# Fitting a minibinder to a PD-(D/E)XK endonuclease-like protein

An exposed strand edge, a greasy patch and a cluster of charges each ask something different of a binder. Here they sit side by side on an Actinomycetes PD-(D/E)XK endonuclease-like domain-containing protein, and a 70-residue minibinder has to accommodate them all. Every structure and binding effect below is computed, not measured.

Target sequence: MPFPPNPLARRGTAFHTWLENRFGATRLLDIDELPGAGDADAAPDADLDRLKEAFLTSAWAERTPHDVEVPFEAEFDGISVRGRMDAVYKDPDGWTVVDWKTGAVPDAEALPALSVQLAAYRLAWAALVDAPLEQVRAAFHYVRHDHTLRPADLLDEAGLKDLIRSVG

Starting binder: MTESERFSEFLRRLLAGNLSASELRREMDSLPHVRWSEDGREGTAFLPYEDAPDDLDDVEMEIRVRLEPD

Here is the predicted structure of the unmutated complex.
Amino acid sequence: MPFPPNPLARRGTAFHTWLENRFGATRLLDIDELPGAGDADAAPDADLDRLKEAFLTSAWAERTPHDVEVPFEAEFDGISVRGRMDAVYKDPDGWTVVDWKTGAVPDAEALPALSVQLAAYRLAWAALVDAPLEQVRAAFHYVRHDHTLRPADLLDEAGLKDLIRSVG
Amino acid sequence: MTESERFSEFLRRLLAGNLSASELRREMDSLPHVRWSEDGREGTAFLPYEDAPDDLDDVEMEIRVRLEPD
């Protein structure tokens, strides 16, 4: 028997669930018909409404991702990293994996650590579609602040890139 | 440091280098969401979504490590 409570509670946040449904509906339905476009959640949430509005005015809202909520797993040296890529966009020259963040933009000192998550996404997607890593980009998008952070600007590039490529 | 930042810093240290089993255990035990196997040789660190911090069955990311004996 399927367990229906997962769609209500399981996508982490009401925002991620709304966005996943919106992307599915964008491929099939009018945006105005999205569930919860104005009042869908179990409780009113003005903060959620602000997140939705911020997203809808972002450049990312104008694009339809190639895939959403893509599971991945990478293994190396007895270490397994598993997760879900929020959205993957097809670009003319490759791919961009985007992770939606509903919190604050991090301080500069935190960026090198946070960029490691994006490196994992790049590796995972490149492996999944058998693409050169150079063609795969990854970014955090801080929805509340309409601010996109990209890993190429953020990593201690030589050491981290070599480490990620030597995984396994 | 947020939970996401601490989790990612752990991943960075893990990927960057040669943590001993005791260092790895200490680093993981400093994280808010960790589960160890009964024999203590396999640990999992979880990164829940920010707005669902108690749901460890549907997380943003997880890291599983296997500790070798010292």

Initially, the binder's first helix lies against target F76, I79 and V116, its third strand pairs with the target strand around R82, and the preceding loop reaches target T13 and T102. Each mutant is made from the current lead, and its substitutions are kept only if it takes over that role.

## R12->K/A52->F

Problem: Does R12->K/A52->F weaken the interaction?

Solution: Yes, the predicted interaction weakens. Lysine keeps arginine's contact with target V116, and the loop's new phenylalanine meets target T13, but binder E60 loses its backbone hydrogen bond to target R84.

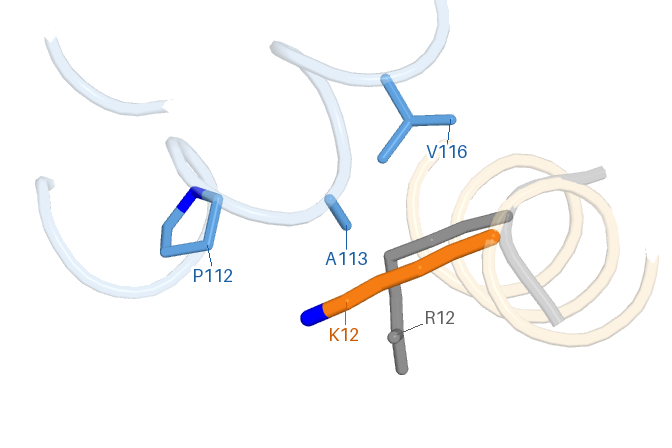
R12->K near target P112, A113 and V116, with the old side chain gray, the new one orange and target residues blue. Each close-up shows one of several predicted models, with close polar atoms joined by dashes; the description keeps to bonds found in a majority of the models.

## A16->V

Problem: Does A16->V damage binding?

Solution: It doesn't; modelled binding is stable. Alanine in the first helix grazes target L163, and valine merely extends that glancing contact to S166 and V167.

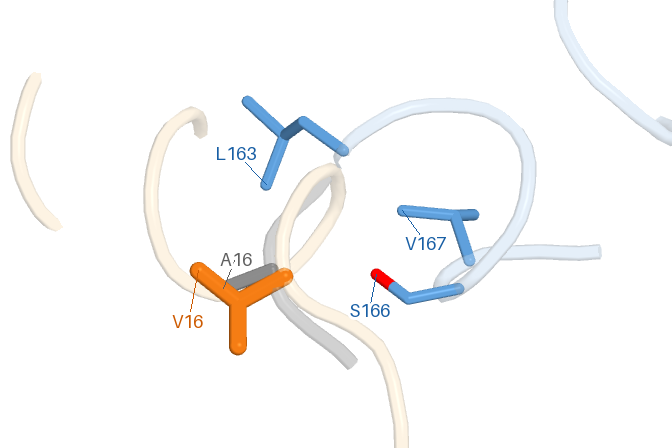
A16->V beside target L163, S166 and V167.

## S8->N/A16->V/P32->A/D55->N

Problem: How does S8->N/A16->V/P32->A/D55->N affect affinity?

Solution: Predicted affinity increases, making this the current lead. Binder N8 keeps serine's contact with target A113, and its longer side chain hydrogen-bonds to the target's Q117 backbone. The other new residues make no lasting contact, and a salt bridge to target R10 disappears. N8 plausibly helps, but its effect is not isolated.

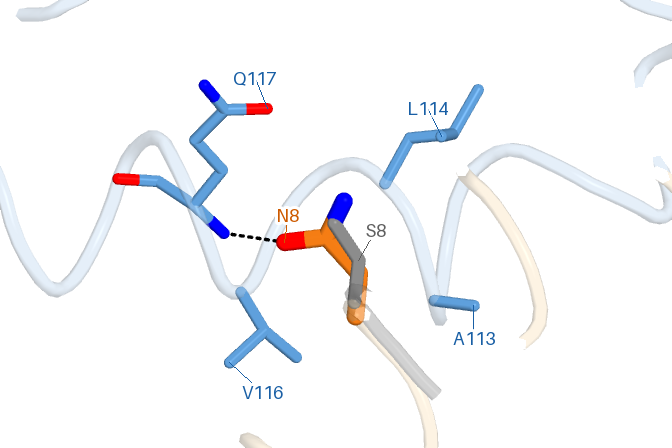
S8->N among target A113, L114, V116 and Q117.

## L14->V

Problem: Does L14->V loosen the interaction?

Solution: No, the modelled interaction tightens, and V14 joins the current lead. Like leucine, valine rests against target F76 and I79. Its smaller size may let neighbors settle closer: binder N18 gains a backbone hydrogen bond to target D77, and binder L24 reaches target I79, although some strand contacts go.

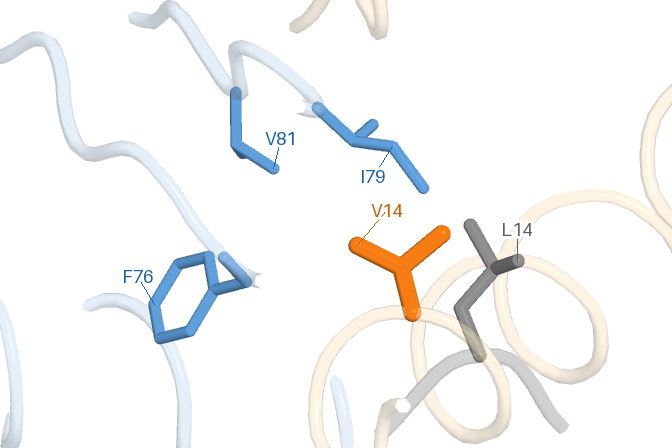
L14->V against target F76, I79 and V81.

## E60->L

Problem: Does E60->L harm binding?

Solution: It does; predicted binding suffers. On the third strand, glutamate forms a salt bridge with target K101 and a hydrogen bond with target Q117. Leucine can make neither, which apparently outweighs escaping target D99's negative charge and gaining a backbone bond to target R84.

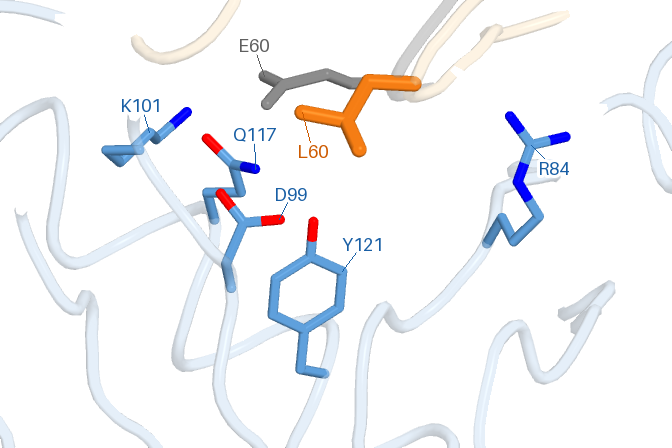
E60->L among target R84, D99, K101 and Q117.

## N8->S/V14->L/V16->A/A52->D

Problem: What does N8->S/V14->L/V16->A/A52->D do to affinity?

Solution: Computed affinity decreases. Serine drops the bond to the target's Q117 backbone, leucine loses target F76, and binder D52 only skims the surface. Undoing earlier substitutions is a likely cause.

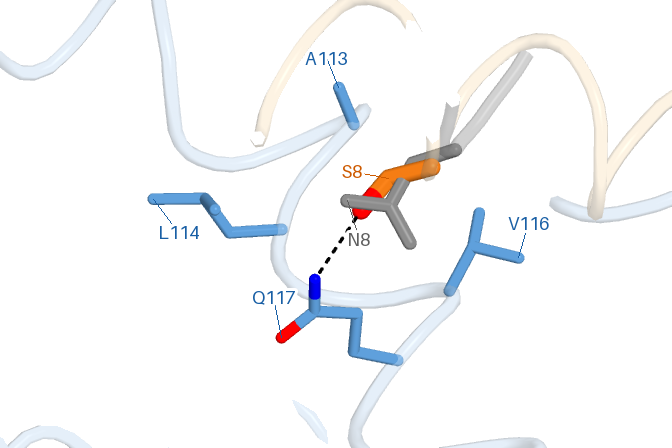
N8->S near target A113 and Q117.

## L15->E/L19->F

Problem: Does L15->E/L19->F weaken the interaction?

Solution: Yes, it is predicted to. Position 15 still touches target F76, but now puts a charge in a greasy patch, where shedding water is probably costly. Loop position 19 stays off the interface.

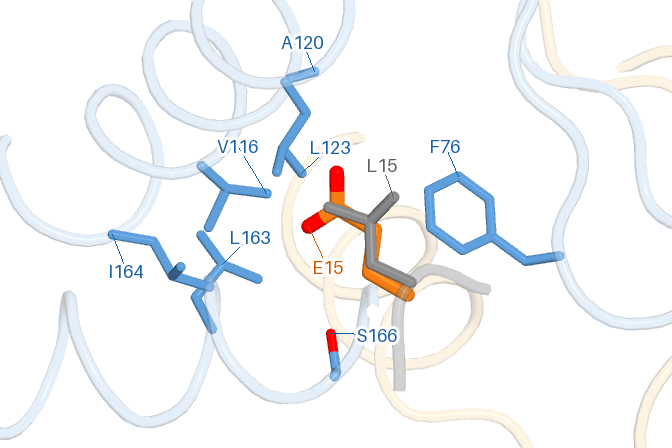
L15->E among target F76, V116, A120 and I164.

## V65->I

Problem: Does V65->I hurt binding?

Solution: It does; modelled binding declines. Either strand residue contacts target I79. Binder N18 loses its bond to target D77 while other strand contacts return, so the contacts offer no clear explanation.

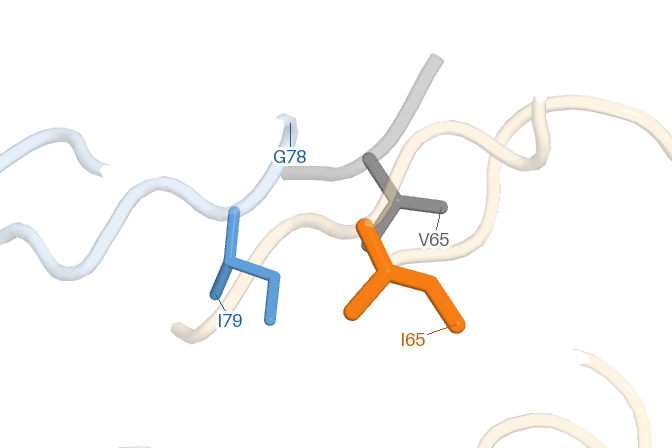
V65->I beside target G78 and I79.

## N8->E/L15->P/L24->M/A52->Y

Problem: How does affinity respond to N8->E/L15->P/L24->M/A52->Y?

Solution: Predicted affinity falls sharply, and the binder cannot be placed reliably. The replaced residues had touched target A113, Q117, F76 and I79. Proline lacks a backbone amide hydrogen and may disrupt the first helix, though the other substitutions could contribute.

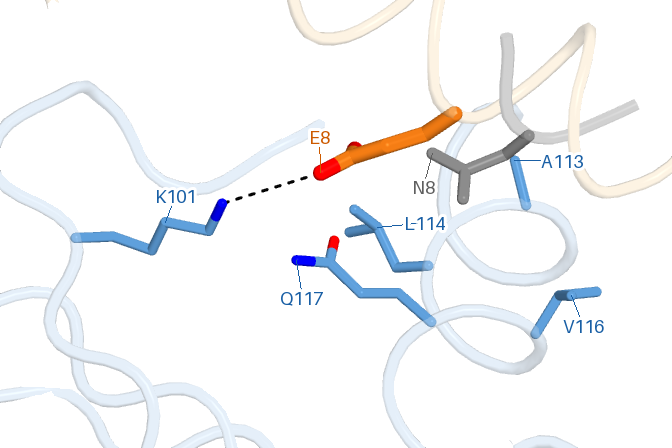
N8->E with target K101, A113 and Q117.

## N8->D/L11->F/E50->D/E62->L

Problem: Does N8->D/L11->F/E50->D/E62->L loosen the interaction?

Solution: Yes, the computed interaction is far weaker. Binder D8 and D50 lose the hydrogen bonds their predecessors made to the target backbone at Q117 and G103, while binder L62 preserves strand pairing. The bulkier F11 additionally reaches target A120 and may crowd the helix.

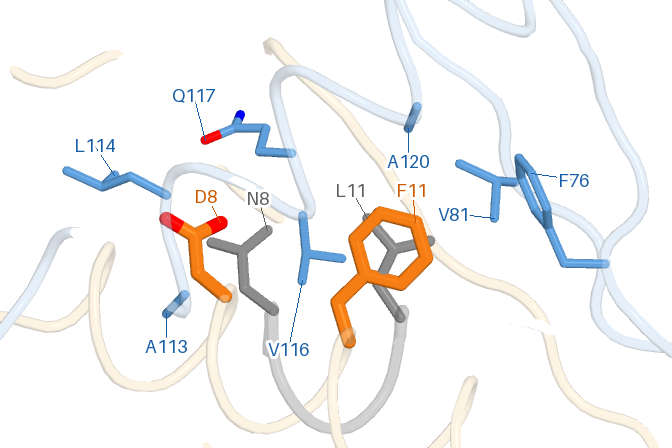
L11->F and N8->D near target V81, V116, Q117 and A120.

## M61->E/R64->W

Problem: Does M61->E/R64->W damage binding?

Solution: It does; predicted binding suffers badly and the binder shifts. Methionine had nestled against target V81 and Y121, whereas glutamate sits by target K101 and the like-charged D99. Tryptophan lies against target S80 without arginine's backbone bond. Losing a hydrophobic anchor may be what moves the strand.

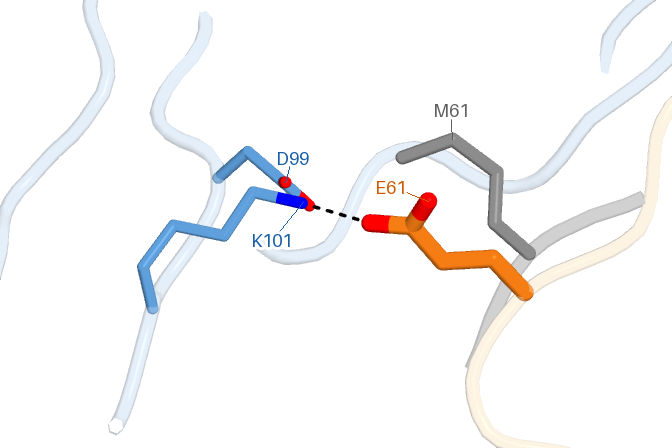
M61->E near target D99 and K101, with the old binder overlaid on the new pose.

## S4->N/L24->M/V59->L/R64->W

Problem: How does S4->N/L24->M/V59->L/R64->W change affinity?

Solution: Expected affinity decreases. Positions 4 and 59 remain peripheral, methionine retains target I79, and tryptophan keeps the backbone bond to target S80. Elsewhere, polar links to target R84 and Q117 disappear, with no single substitution clearly responsible.

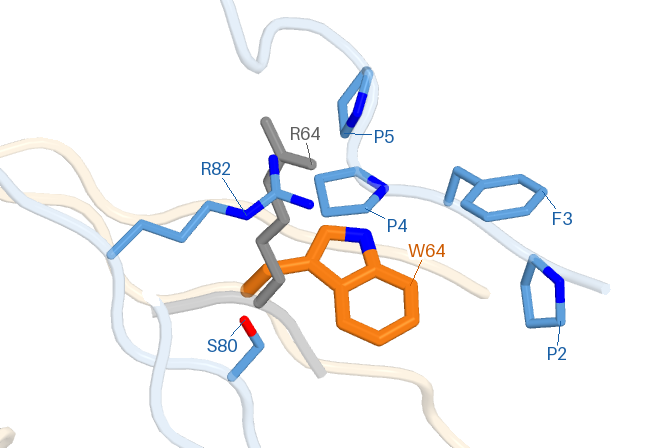
R64->W near target S80, R82 and P2 through P5.

## V14->Y/A52->D

Problem: Does V14->Y/A52->D weaken the interaction?

Solution: Yes, the predicted loss is large. Tyrosine keeps target I79 but loses F76, and binder L11 leaves target V81, suggesting that the ring is too big here. Binder D52 only brushes target T13.

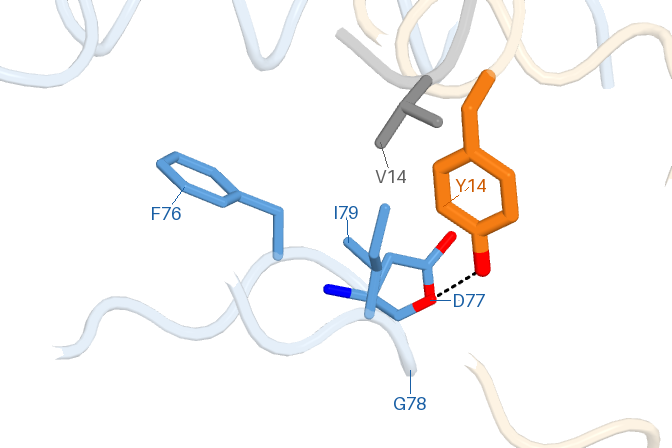
V14->Y near target F76 and I79, with the old binder overlaid on the new pose.

## R12->A/L15->M

Problem: Does R12->A/L15->M harm binding?

Solution: It doesn't; modelled binding improves, and this becomes the current lead. Alanine keeps target V116 and adds I164 and V167, while methionine keeps target F76 and adds I164. Binder E9, R13 and V16 also engage the target's C-terminal end. Together, a small residue and a flexible one may let the helices approach more closely.

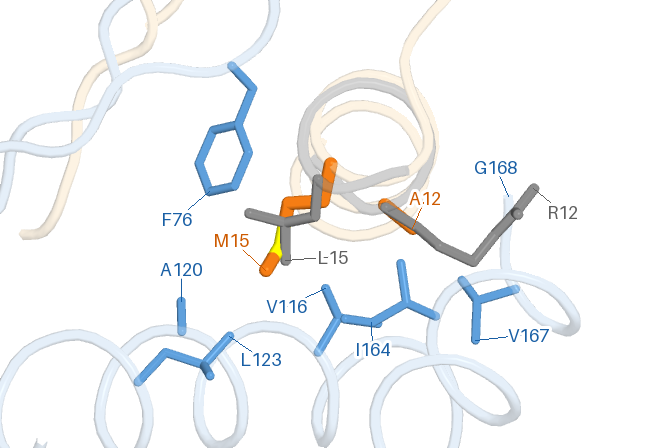
R12->A/L15->M among target F76, V116, I164 and V167.

## L11->F/R13->V/L24->I/D51->Y

Problem: What happens to affinity with L11->F/R13->V/L24->I/D51->Y?

Solution: Computed affinity drops steeply. Tyrosine trades aspartate's hydrogen bond to target T102 for contact with T13 and H16. Positions 13 and 24 let go of target G168 and I79, and phenylalanine again reaches target A120, possibly wedging the helix away.

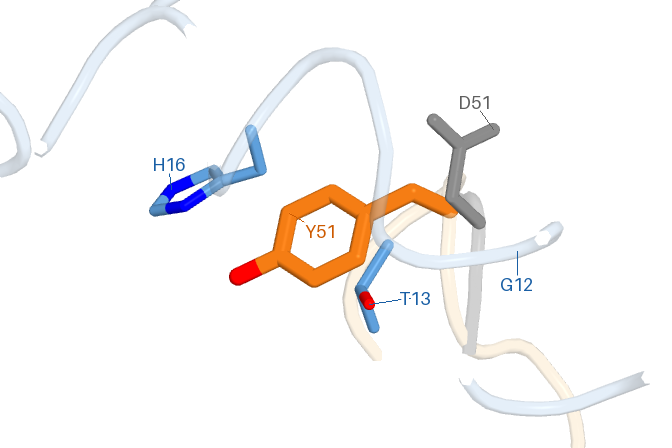
D51->Y near target G12, T13 and H16, with the old binder overlaid on the new pose.

## D29->N

Problem: Does D29->N loosen the interaction?

Solution: No, the predicted interaction is essentially unaffected. This second-helix position makes no persistent target contact, with or without its charge.

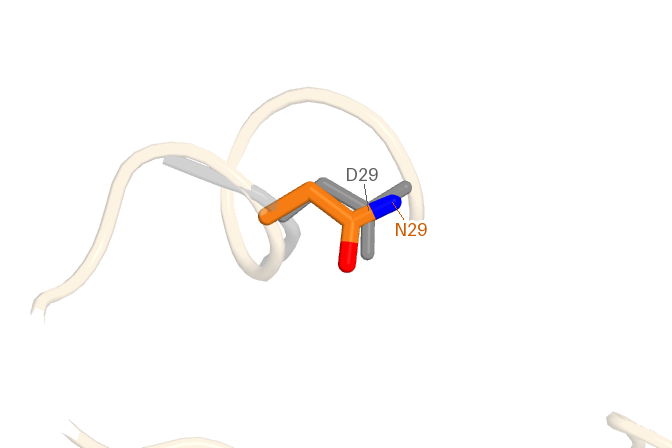
D29->N, with no target residue close enough to draw.

## D51->N/E62->Y

Problem: Does D51->N/E62->Y hurt binding?

Solution: It does; computed binding suffers. Asparagine still hydrogen-bonds to target T102, and tyrosine replaces the salt bridge to target R82 with packing and a hydrogen bond. Both remove a negative charge, which may matter beside this arginine-rich surface.

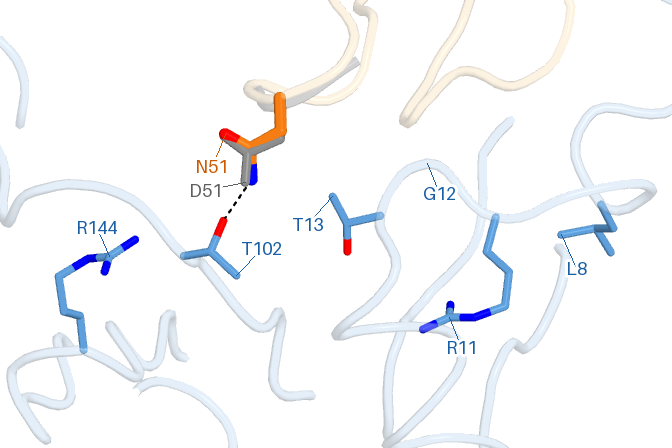
D51->N among target R11, G12, T13 and T102.

## V59->S/R64->L

Problem: How does V59->S/R64->L affect affinity?

Solution: There is no discernible effect on predicted affinity. Serine gives up only a faint contact with target R84. Leucine removes a like charge near target R82 and keeps the backbone bond to target S80, which may count for more than the side chain.

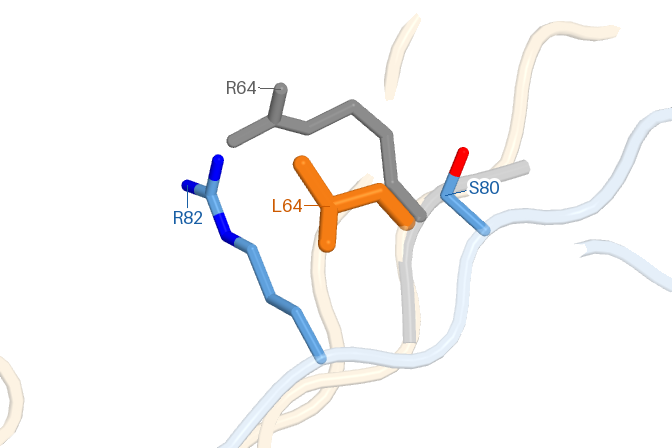
R64->L beside target S80 and R82.

## D51->V/R64->E

Problem: Does D51->V/R64->E weaken the interaction?

Solution: Yes, the modelled interaction weakens greatly. Valine moves to target A9 and cannot reproduce aspartate's hydrogen bond to target T102, and several helix contacts with the target's C-terminal end vanish. Glutamate preserves strand pairing, so the loop substitution seems the likelier cause.

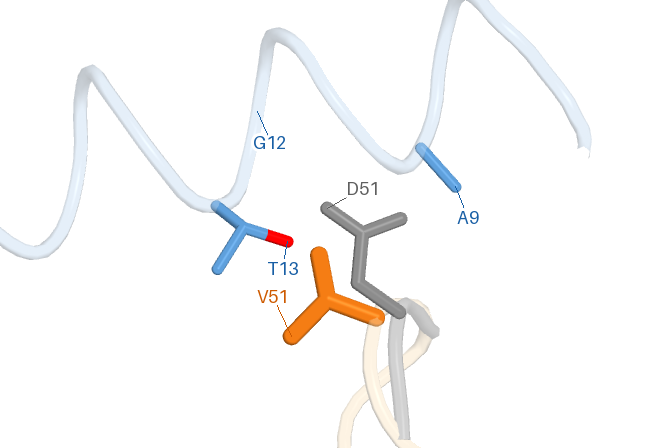
D51->V near target A9, G12 and T13, with the old binder overlaid on the new pose.

## The resulting design

The best design is the lead established by R12->A/L15->M, carrying S8->N/R12->A/L14->V/L15->M/A16->V/P32->A/D55->N in all. It is predicted to bind far better than the starting binder, with a confidently modelled interface.

Final sequence: MTESERFNEFLARVMVGNLSASELRREMDSLAHVRWSEDGREGTAFLPYEDAPDNLDDVEMEIRVRLEPD

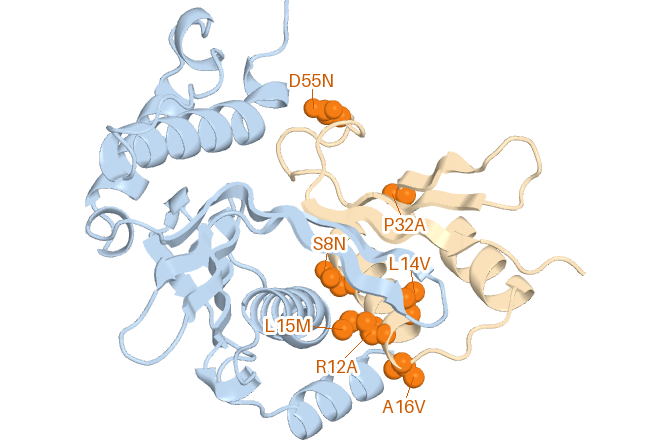
The final complex, with the target pale blue, the binder pale orange and side chains that differ from the start as orange spheres.

## What this target wants

Along the first helix, the predictions favor modestly sized hydrophobic residues: L11 against target V81 and V116, V14 against target F76 and I79, and the A12 and M15 pair reaching target I164. Binder N8 sits on target A113, although its earlier hydrogen bond is absent from the final model.

Along the third strand, they favor backbone pairing with target S80, R82 and R84, a hydrophobic M61 against target V81 and Y121, and valine over isoleucine at 65. Acidic side chains suit the polar region, with binder E60 facing target K101, binder E62 facing target R82, and the loop's D51 bonding to target T102.

The predictions argue against aromatic bulk at binder positions 11 and 14, glutamate or proline at 15, glutamate at 61, and hydrophobic replacements at 51 and 60. Of these preferences, only valine over leucine at 14 and those at 60 and 65 rest on single substitutions; the rest are inferred from combined ones.